# Interface mutations in a minibinder against a CpXC domain protein

The target was a CpXC domain-containing protein from Elusimicrobiota.

Target sequence: MKSIKNEAAAHCPNHCEPFDVEYWSLVSADQDPDLKSAIMGGELNLVQCPECGTFFHHDGDLIYFDAPAELLVFVFSEKDRPREAQLRERMQKDYELIKNTLLKPLHMDYPPICVFGLDALKTLLQHEEVESYESEAVAAAAAAMGMQVARLKPSYARANHFPLYVPAPAPSKTANDYAVAASKVLKSGLKSLLLRNFEDRMSQEGALPPQVL

Starting binder sequence: VLAEIVKESGGAPSTPNKIFAQARLRDYEEMREAAAAAGDEEAEEEAEEMIEELEELLELLDEMEEKEKKKKKQ

A model of the two together, with the target as the first chain:
């Protein structure tokens, strides 16, 4: 899916006459990295009133989509926050319907995330960058110890607070084998909450092996 | 078919699904253009069928959105 621009009337916060704007309603981050950068800079959908010159963000829903990261974010207006529970329920029902029909060819087998406002989206994306850096450190530490590295399914890793990369066991692929491999990397001195979460989960009795690529 | 499924589900209007439908319509319009340029009649017809379904879905979603706006004004 490519990024989508729409047209709408924008309403100046100083109550000037409404004016027509183009705004982004869908950002496809892998197709349009400049739009992701605009989100990170607080500039996406920033408009200027032609009457008073005031800058403000156009108030509209946005979909943020990053296919390689398996990240789908529905960005609602801040004014809708009091209706969060209703919006989450409606979003889930509507998404399940369209996921198995319209979006089925895209293989979007991962849950959406709901946030309120572009600032919340920016915070989410900053957190994703920090976790990406930590995941690369896990991979580097494992490789330095002569271990193989497995890449987890991105949405699975995110949902469980696991690193995107984990040490891969050599002879067997049980959950306990992954726990042992992760423990060795942690004992080497690597400080990673993500890897600790992974090791703890894989150590549990009856744990399933992780979803790997 | 998609518009009928949405209508029968009794779903309220959904802005995110409208945005998805717009994005997929654009995808199929490009696929139709590429198929026409390649002389692939089968792919062109398949894309046209999906375009028609998506246009029907977008009309339904627009109608549902307008009905909800009228309820809020009243």

All structures were computed, and every binding outcome was judged from those predicted interfaces rather than measured.

## The middle of helix 2

The first mutant combined R24M, R26Q and L54I, and its predicted hold on the target tightened. Binder R24 had lain against target M1, L102, L103 and L106; methionine kept these contacts and added P105. Binder R26 had placed a positive charge beside target K2. Glutamine removed that charge, although it gave up a hydrogen bond to the target's S3 backbone and only grazed K2 and I4. In helix 3, I54 met target L102 as leucine had, while binder D27 gained a hydrogen bond to the target's M1 backbone.

A better match to a nonpolar patch and relief of charge repulsion were both plausible causes, but no mutation was tested alone. This mutant became the parent sequence.

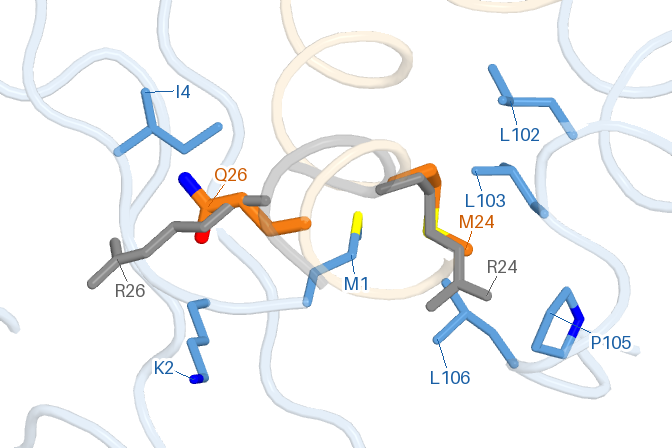
R24M and R26Q near target M1, K2, I4, L102, L103, P105 and L106, with old side chains in gray, new ones in orange and target residues in blue. Throughout, dashed lines are the polar contacts of just the one model drawn; the description keeps to bonds found in a majority of the models.

## The loop and the start of helix 2

According to the prediction, A12P, E66A and K71R left the binder about as good at holding the target as before. Binder residue 12, in the loop after helix 1, hydrogen-bonded to target R90 through its backbone, and proline preserved that bond. Positions 66 and 71 in helix 3 had no stable contact with either side chain. The parent sequence was retained.

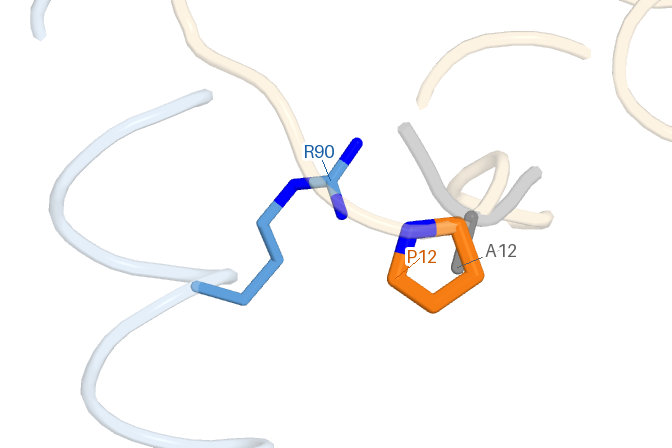
A12P beside target R90.

The reading for A12Y, N17R and M24Y was a probable loss in affinity. Binder Y12 added side-chain contacts with target R90 and D94, and R17 replaced a hydrogen bond to D94 with a salt bridge. However, Y24 kept only L102 and L103 of the nonpolar target patch that methionine had covered, and binder D27 lost its bond to target M1. The rigid ring may have fitted poorly enough to outweigh the new polar contacts, although the mutations were not separated. None was kept.

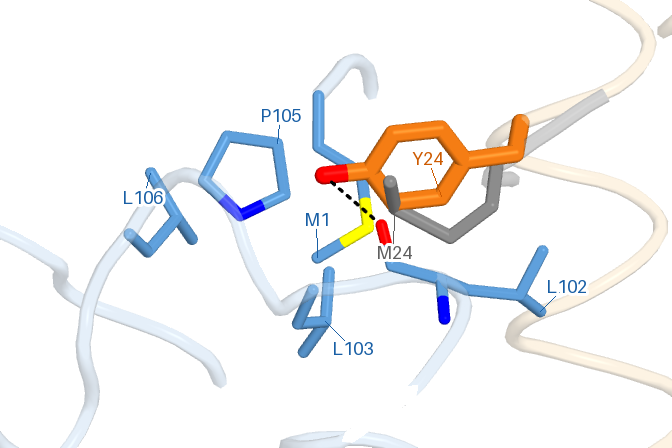
M24Y with target M1, L102, L103, P105 and L106.

The T15N mutant fell far short of the parent sequence in predicted binding. Binder T15, at the start of helix 2, had rested against target D61, whereas with asparagine the complex could not be modelled confidently. Threonine's branched shape may have helped seat this end of the helix, but no new contacts were available to test that idea. T15 was retained.

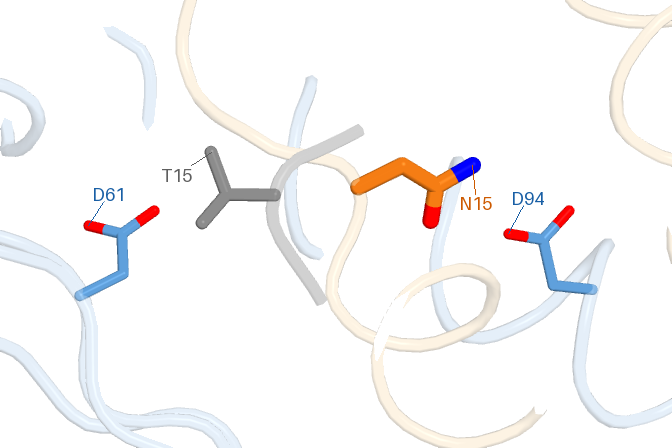
T15N near target D61 and D94.

## Helix 1 and the adjoining loop

With L2V, T15S and M50Q present, the modelled hold loosened. Binder L2 in helix 1 had packed against target L102, a contact the shorter valine did not maintain. S15 still met target D61, while Q50 in helix 3 lost methionine's marginal contact with target T101. Binder S9 and N17 also lost their hydrogen bonds to target D94. Reduced nonpolar reach at position 2 was one possible cause, and the mutant was set aside.

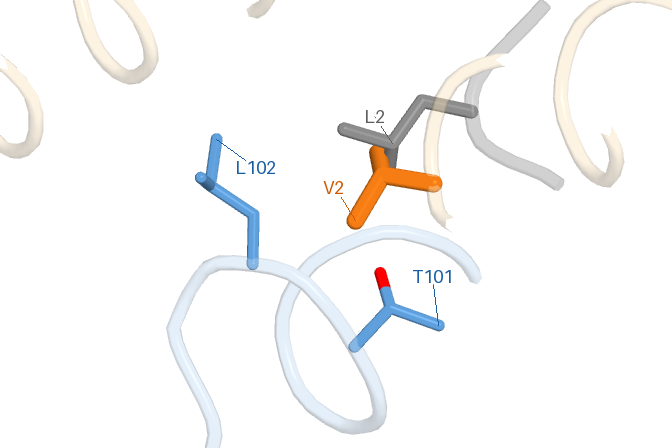
L2V near target T101 and L102.

A12P alone was predicted to make the binder neither better nor worse at holding the target. The backbone bond to target R90 again persisted, and binder Q22 regained a hydrogen bond to target N6 that the starting design had made. Proline thus appeared tolerated, but the parent sequence stayed unchanged.

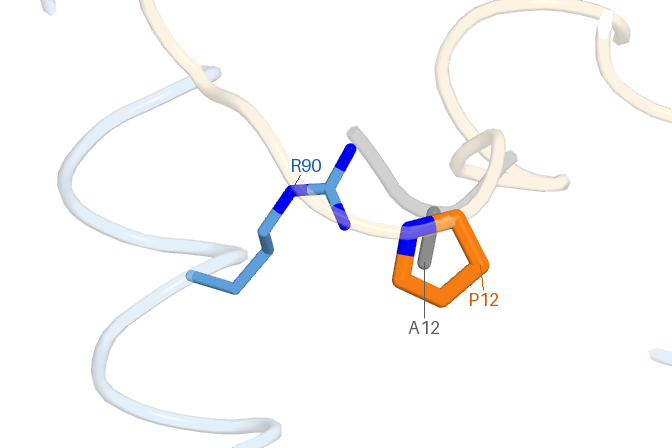
The single mutation A12P next to target R90.

For L2Q, the computed result pointed to a large loss in affinity. Leucine's packing against target L102 gave way to a complex with no reliable placement of the binder. Glutamine is similar in size but polar, which suggested that this position needed a hydrophobic side chain. L2 was kept.

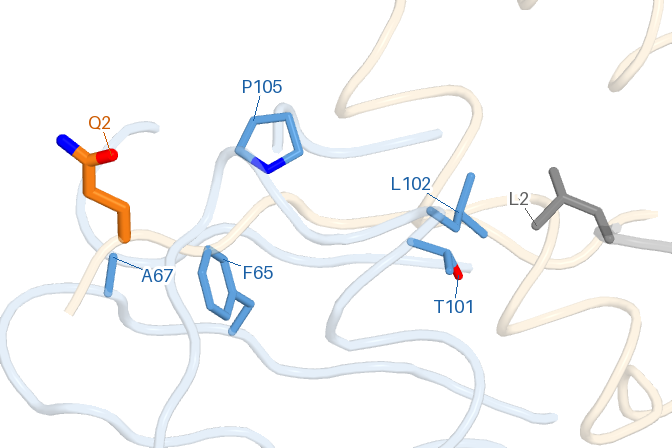
L2Q laid onto the earlier design's pose, near target F65, A67, T101, L102 and P105.

The mutant carrying E8G, P13Y and M24I underperformed the parent sequence in the prediction. Binder E8 had made no lasting contact, and G8 only brushed target K93 and L97. Y13 formed a backbone hydrogen bond to target R90, which proline had scarcely reached. I24 kept target M1, L102 and L103 but lost P105 and L106, and binder L2 came away from L102. The shorter side chain at position 24, or a helix 1 loosened by glycine, could have contributed. The mutant was not carried forward.

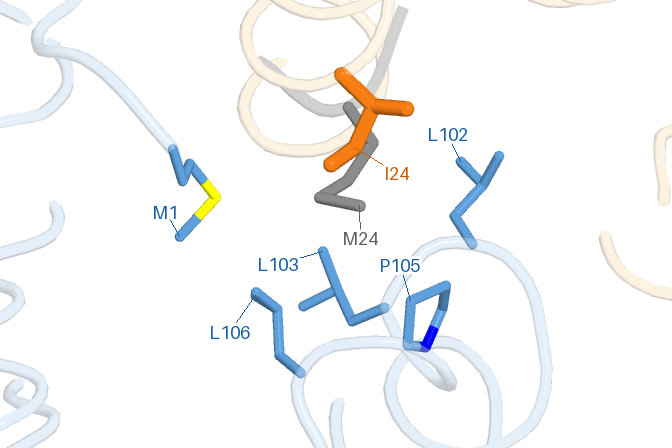
M24I with target M1, L102, L103, P105 and L106.

Once I5T was introduced, the predicted hold weakened. Binder I5 had packed against target L97, whereas the smaller, more polar threonine lay against T101, and binder V6 took over the L97 contact. Hydrogen bonds from binder S9 and N17 to target D94, and from binder A12 to target R90, disappeared. Helix 1 seemed to have shifted at the expense of this parent's polar contacts, and I5 was retained.

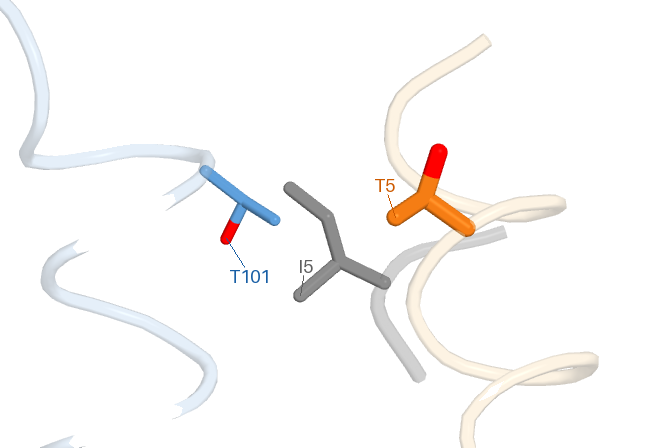
I5T beside target T101, with the old binder laid onto the new pose.

## Helix 2 and the contacts around target residues 90–101

According to the model, A23L made the binder far worse at holding the target. Binder A23 had fitted against target M1 and I4, and the leucine mutant yielded no trustworthy pose. The likeliest explanation was that this spot had room for a methyl group but not for a bulky branched chain. The mutation was discarded.

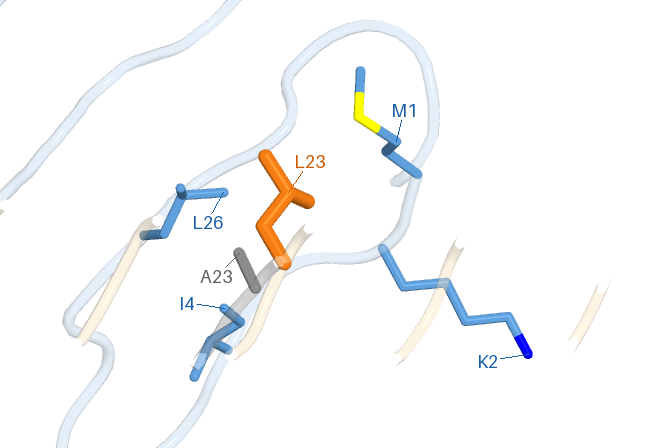
A23L near target M1, K2, I4 and L26.

The prediction for G11L, A12P and N17I was a probable gain in affinity. Binder G11 had made no consistent contact, whereas leucine packed against target R90 and K93, whose long side chains offer nonpolar surface beneath their charged tips. I17 gave up asparagine's hydrogen bond to target D94 but still lay against it and also reached I98. P12 kept the backbone bond to R90, while binder I5 and P16 lost packing on target L97 and F76, respectively.

Because A12P had been neutral alone, the gain probably came from added hydrophobic contact at position 11, position 17 or both. This mutant became the parent sequence.

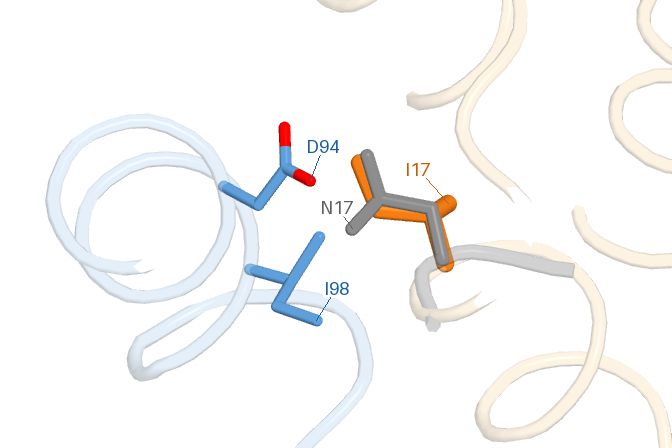
N17I with target D94 and I98.

Made on this parent, the I5T mutant roughly matched it in predicted binding. Binder I5 now only skimmed target L97 and T101, and threonine skimmed L97. The mutation's cost evidently depended on its background, perhaps because there was now little packing to lose and the S9 and N17 bonds to target D94 were already gone. The parent sequence was unchanged.

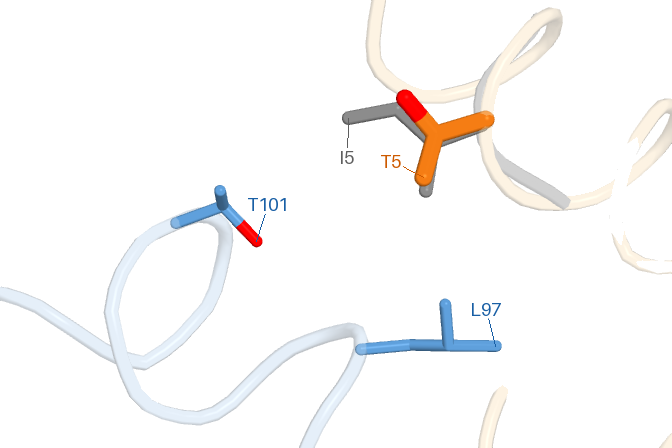
I5T near target L97 and T101.

With P13Y alone, the computed hold tightened. Both proline and tyrosine made only glancing contact with target R90, so direct contacts did not explain the gain. Elsewhere, binder I5 packed against target L97 and T101, while binder L11 and Y28 lost packing on target R90 and P105, respectively. Removing proline's backbone constraint may have let helix 1 settle differently, and the earlier loss in a mutant containing P13Y may have reflected its other mutations or its different parent. P13Y was carried forward.

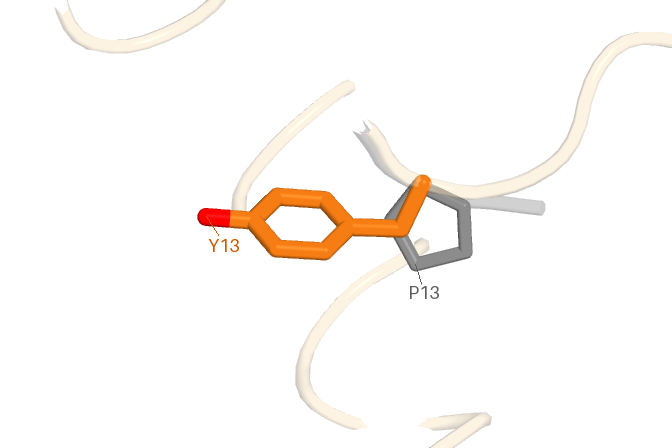
P13Y, with no target residue close enough to be drawn.

## The hydrophobic center and its edges

I5F, S14N and F20Y together were predicted to make the binder far worse at holding the target. Binder F5 kept target L97 but lost T101, and N14 preserved serine's hydrogen bond to target D94 while adding contact with R90. Y20 met the same target residues as phenylalanine: M1, I63, L72, F74, I98 and L103. Binder L2, S9 and I17 each lost some packing. Burying a hydroxyl in such a nonpolar pocket is usually costly, but the bulkier residue at position 5 could also have been responsible. All three mutations were dropped.

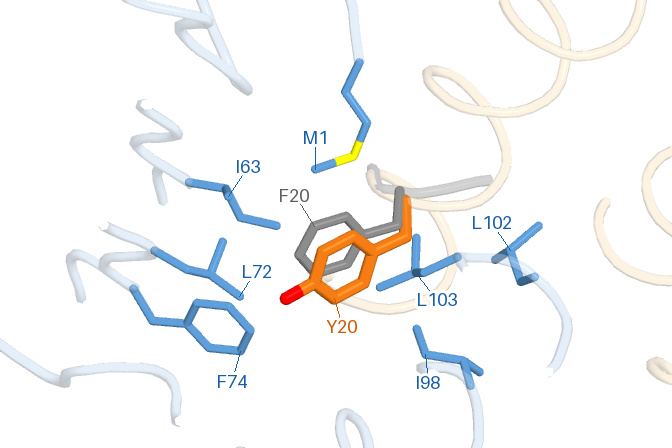
F20Y among target M1, I63, L72, F74, I98, L102 and L103.

For T15N, E30M and I54F, the model indicated a probable loss in affinity. Binder M30 still lay against target K2 but could not form glutamate's salt bridge. F54 met target L102 as isoleucine had, yet binder L2 lost that residue and I5 lost target L97 and T101, suggesting that the larger ring crowded helix 1. N15, like threonine in this parent, just reached target D61, so asparagine did not prevent a pose in every background. The individual effects were unresolved, and the parent sequence was retained.

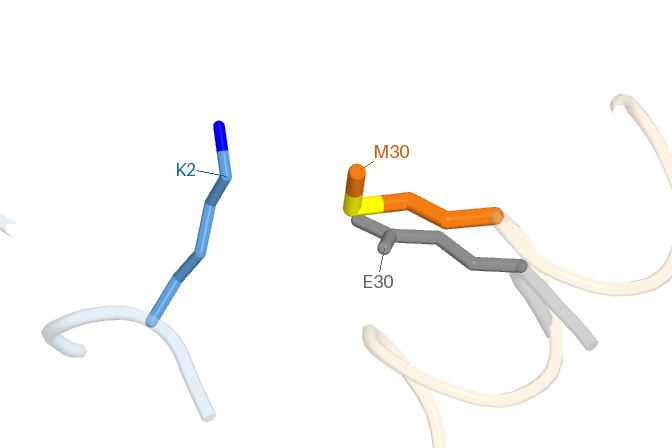
E30M beside target K2.

The mutant with L2A, L11M and P12Q trailed the parent sequence in predicted binding. Alanine lost binder L2's packing against target T101 and L102, and methionine lost binder L11's packing against target K93. Q12, like proline, was only in marginal contact with target R90. The loss of both leucine contacts was a plausible cause, consistent with the earlier mutants at position 2. This mutant was not kept.

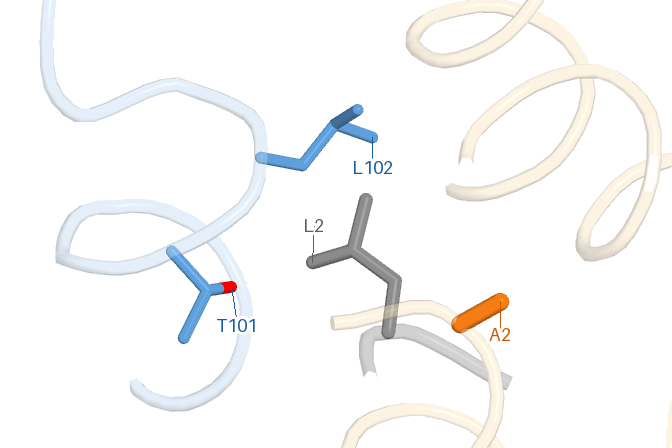
L2A near target T101 and L102.

## The best design and the target's preferences

The best design carried G11L, A12P, P13Y, N17I, R24M, R26Q and L54I. It had a confidently modelled interface and was predicted to bind far better than the starting binder.

Final binder sequence: VLAEIVKESGLPYSTPIKIFAQAMLQDYEEMREAAAAAGDEEAEEEAEEMIEEIEELLELLDEMEEKEKKKKKQ

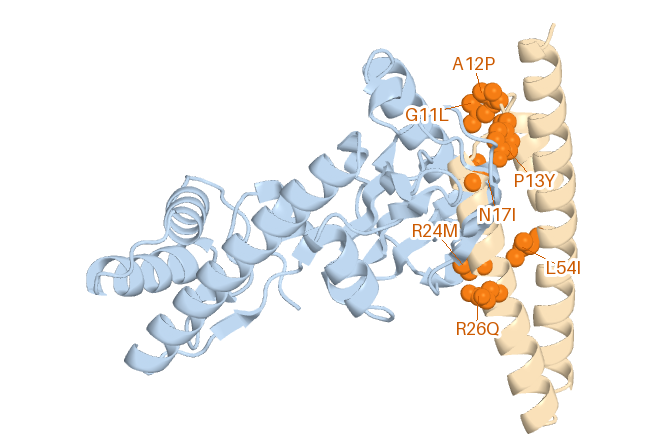
The whole final complex, with the target in pale blue, the binder in pale orange and side chains that differ from the start as orange spheres.

The predictions favored a largely hydrophobic face on binder helix 2. F20 filled the target's nonpolar pocket around I63, L72 and F74, flanked by binder P16, I17 and I19. Position 23 favored a small side chain against target M1 and I4, and flexible M24 covered target L102, L103, P105 and L106. Aliphatic binder residues L2, I5, L11 and I54 extended this surface along target K93, L97, T101 and L102. Position 13 favored tyrosine over proline, apparently indirectly.

Polar contacts lay around the edge: binder S14 with target D94, Q22 with target N6, D27 with the target's M1 backbone, and E30 with target K2, near which the best design also carried a neutral residue at position 26.

The predictions argued most clearly against a polar residue at binder position 2, bulk at position 23 and asparagine in place of T15, with threonine at position 5 costly in only one background. On the weaker evidence of combined mutations, they also disfavored shortening L2, adding a hydroxyl to F20, replacing M24 with tyrosine or isoleucine, placing phenylalanine at position 5 or 54, and removing the charge of E30.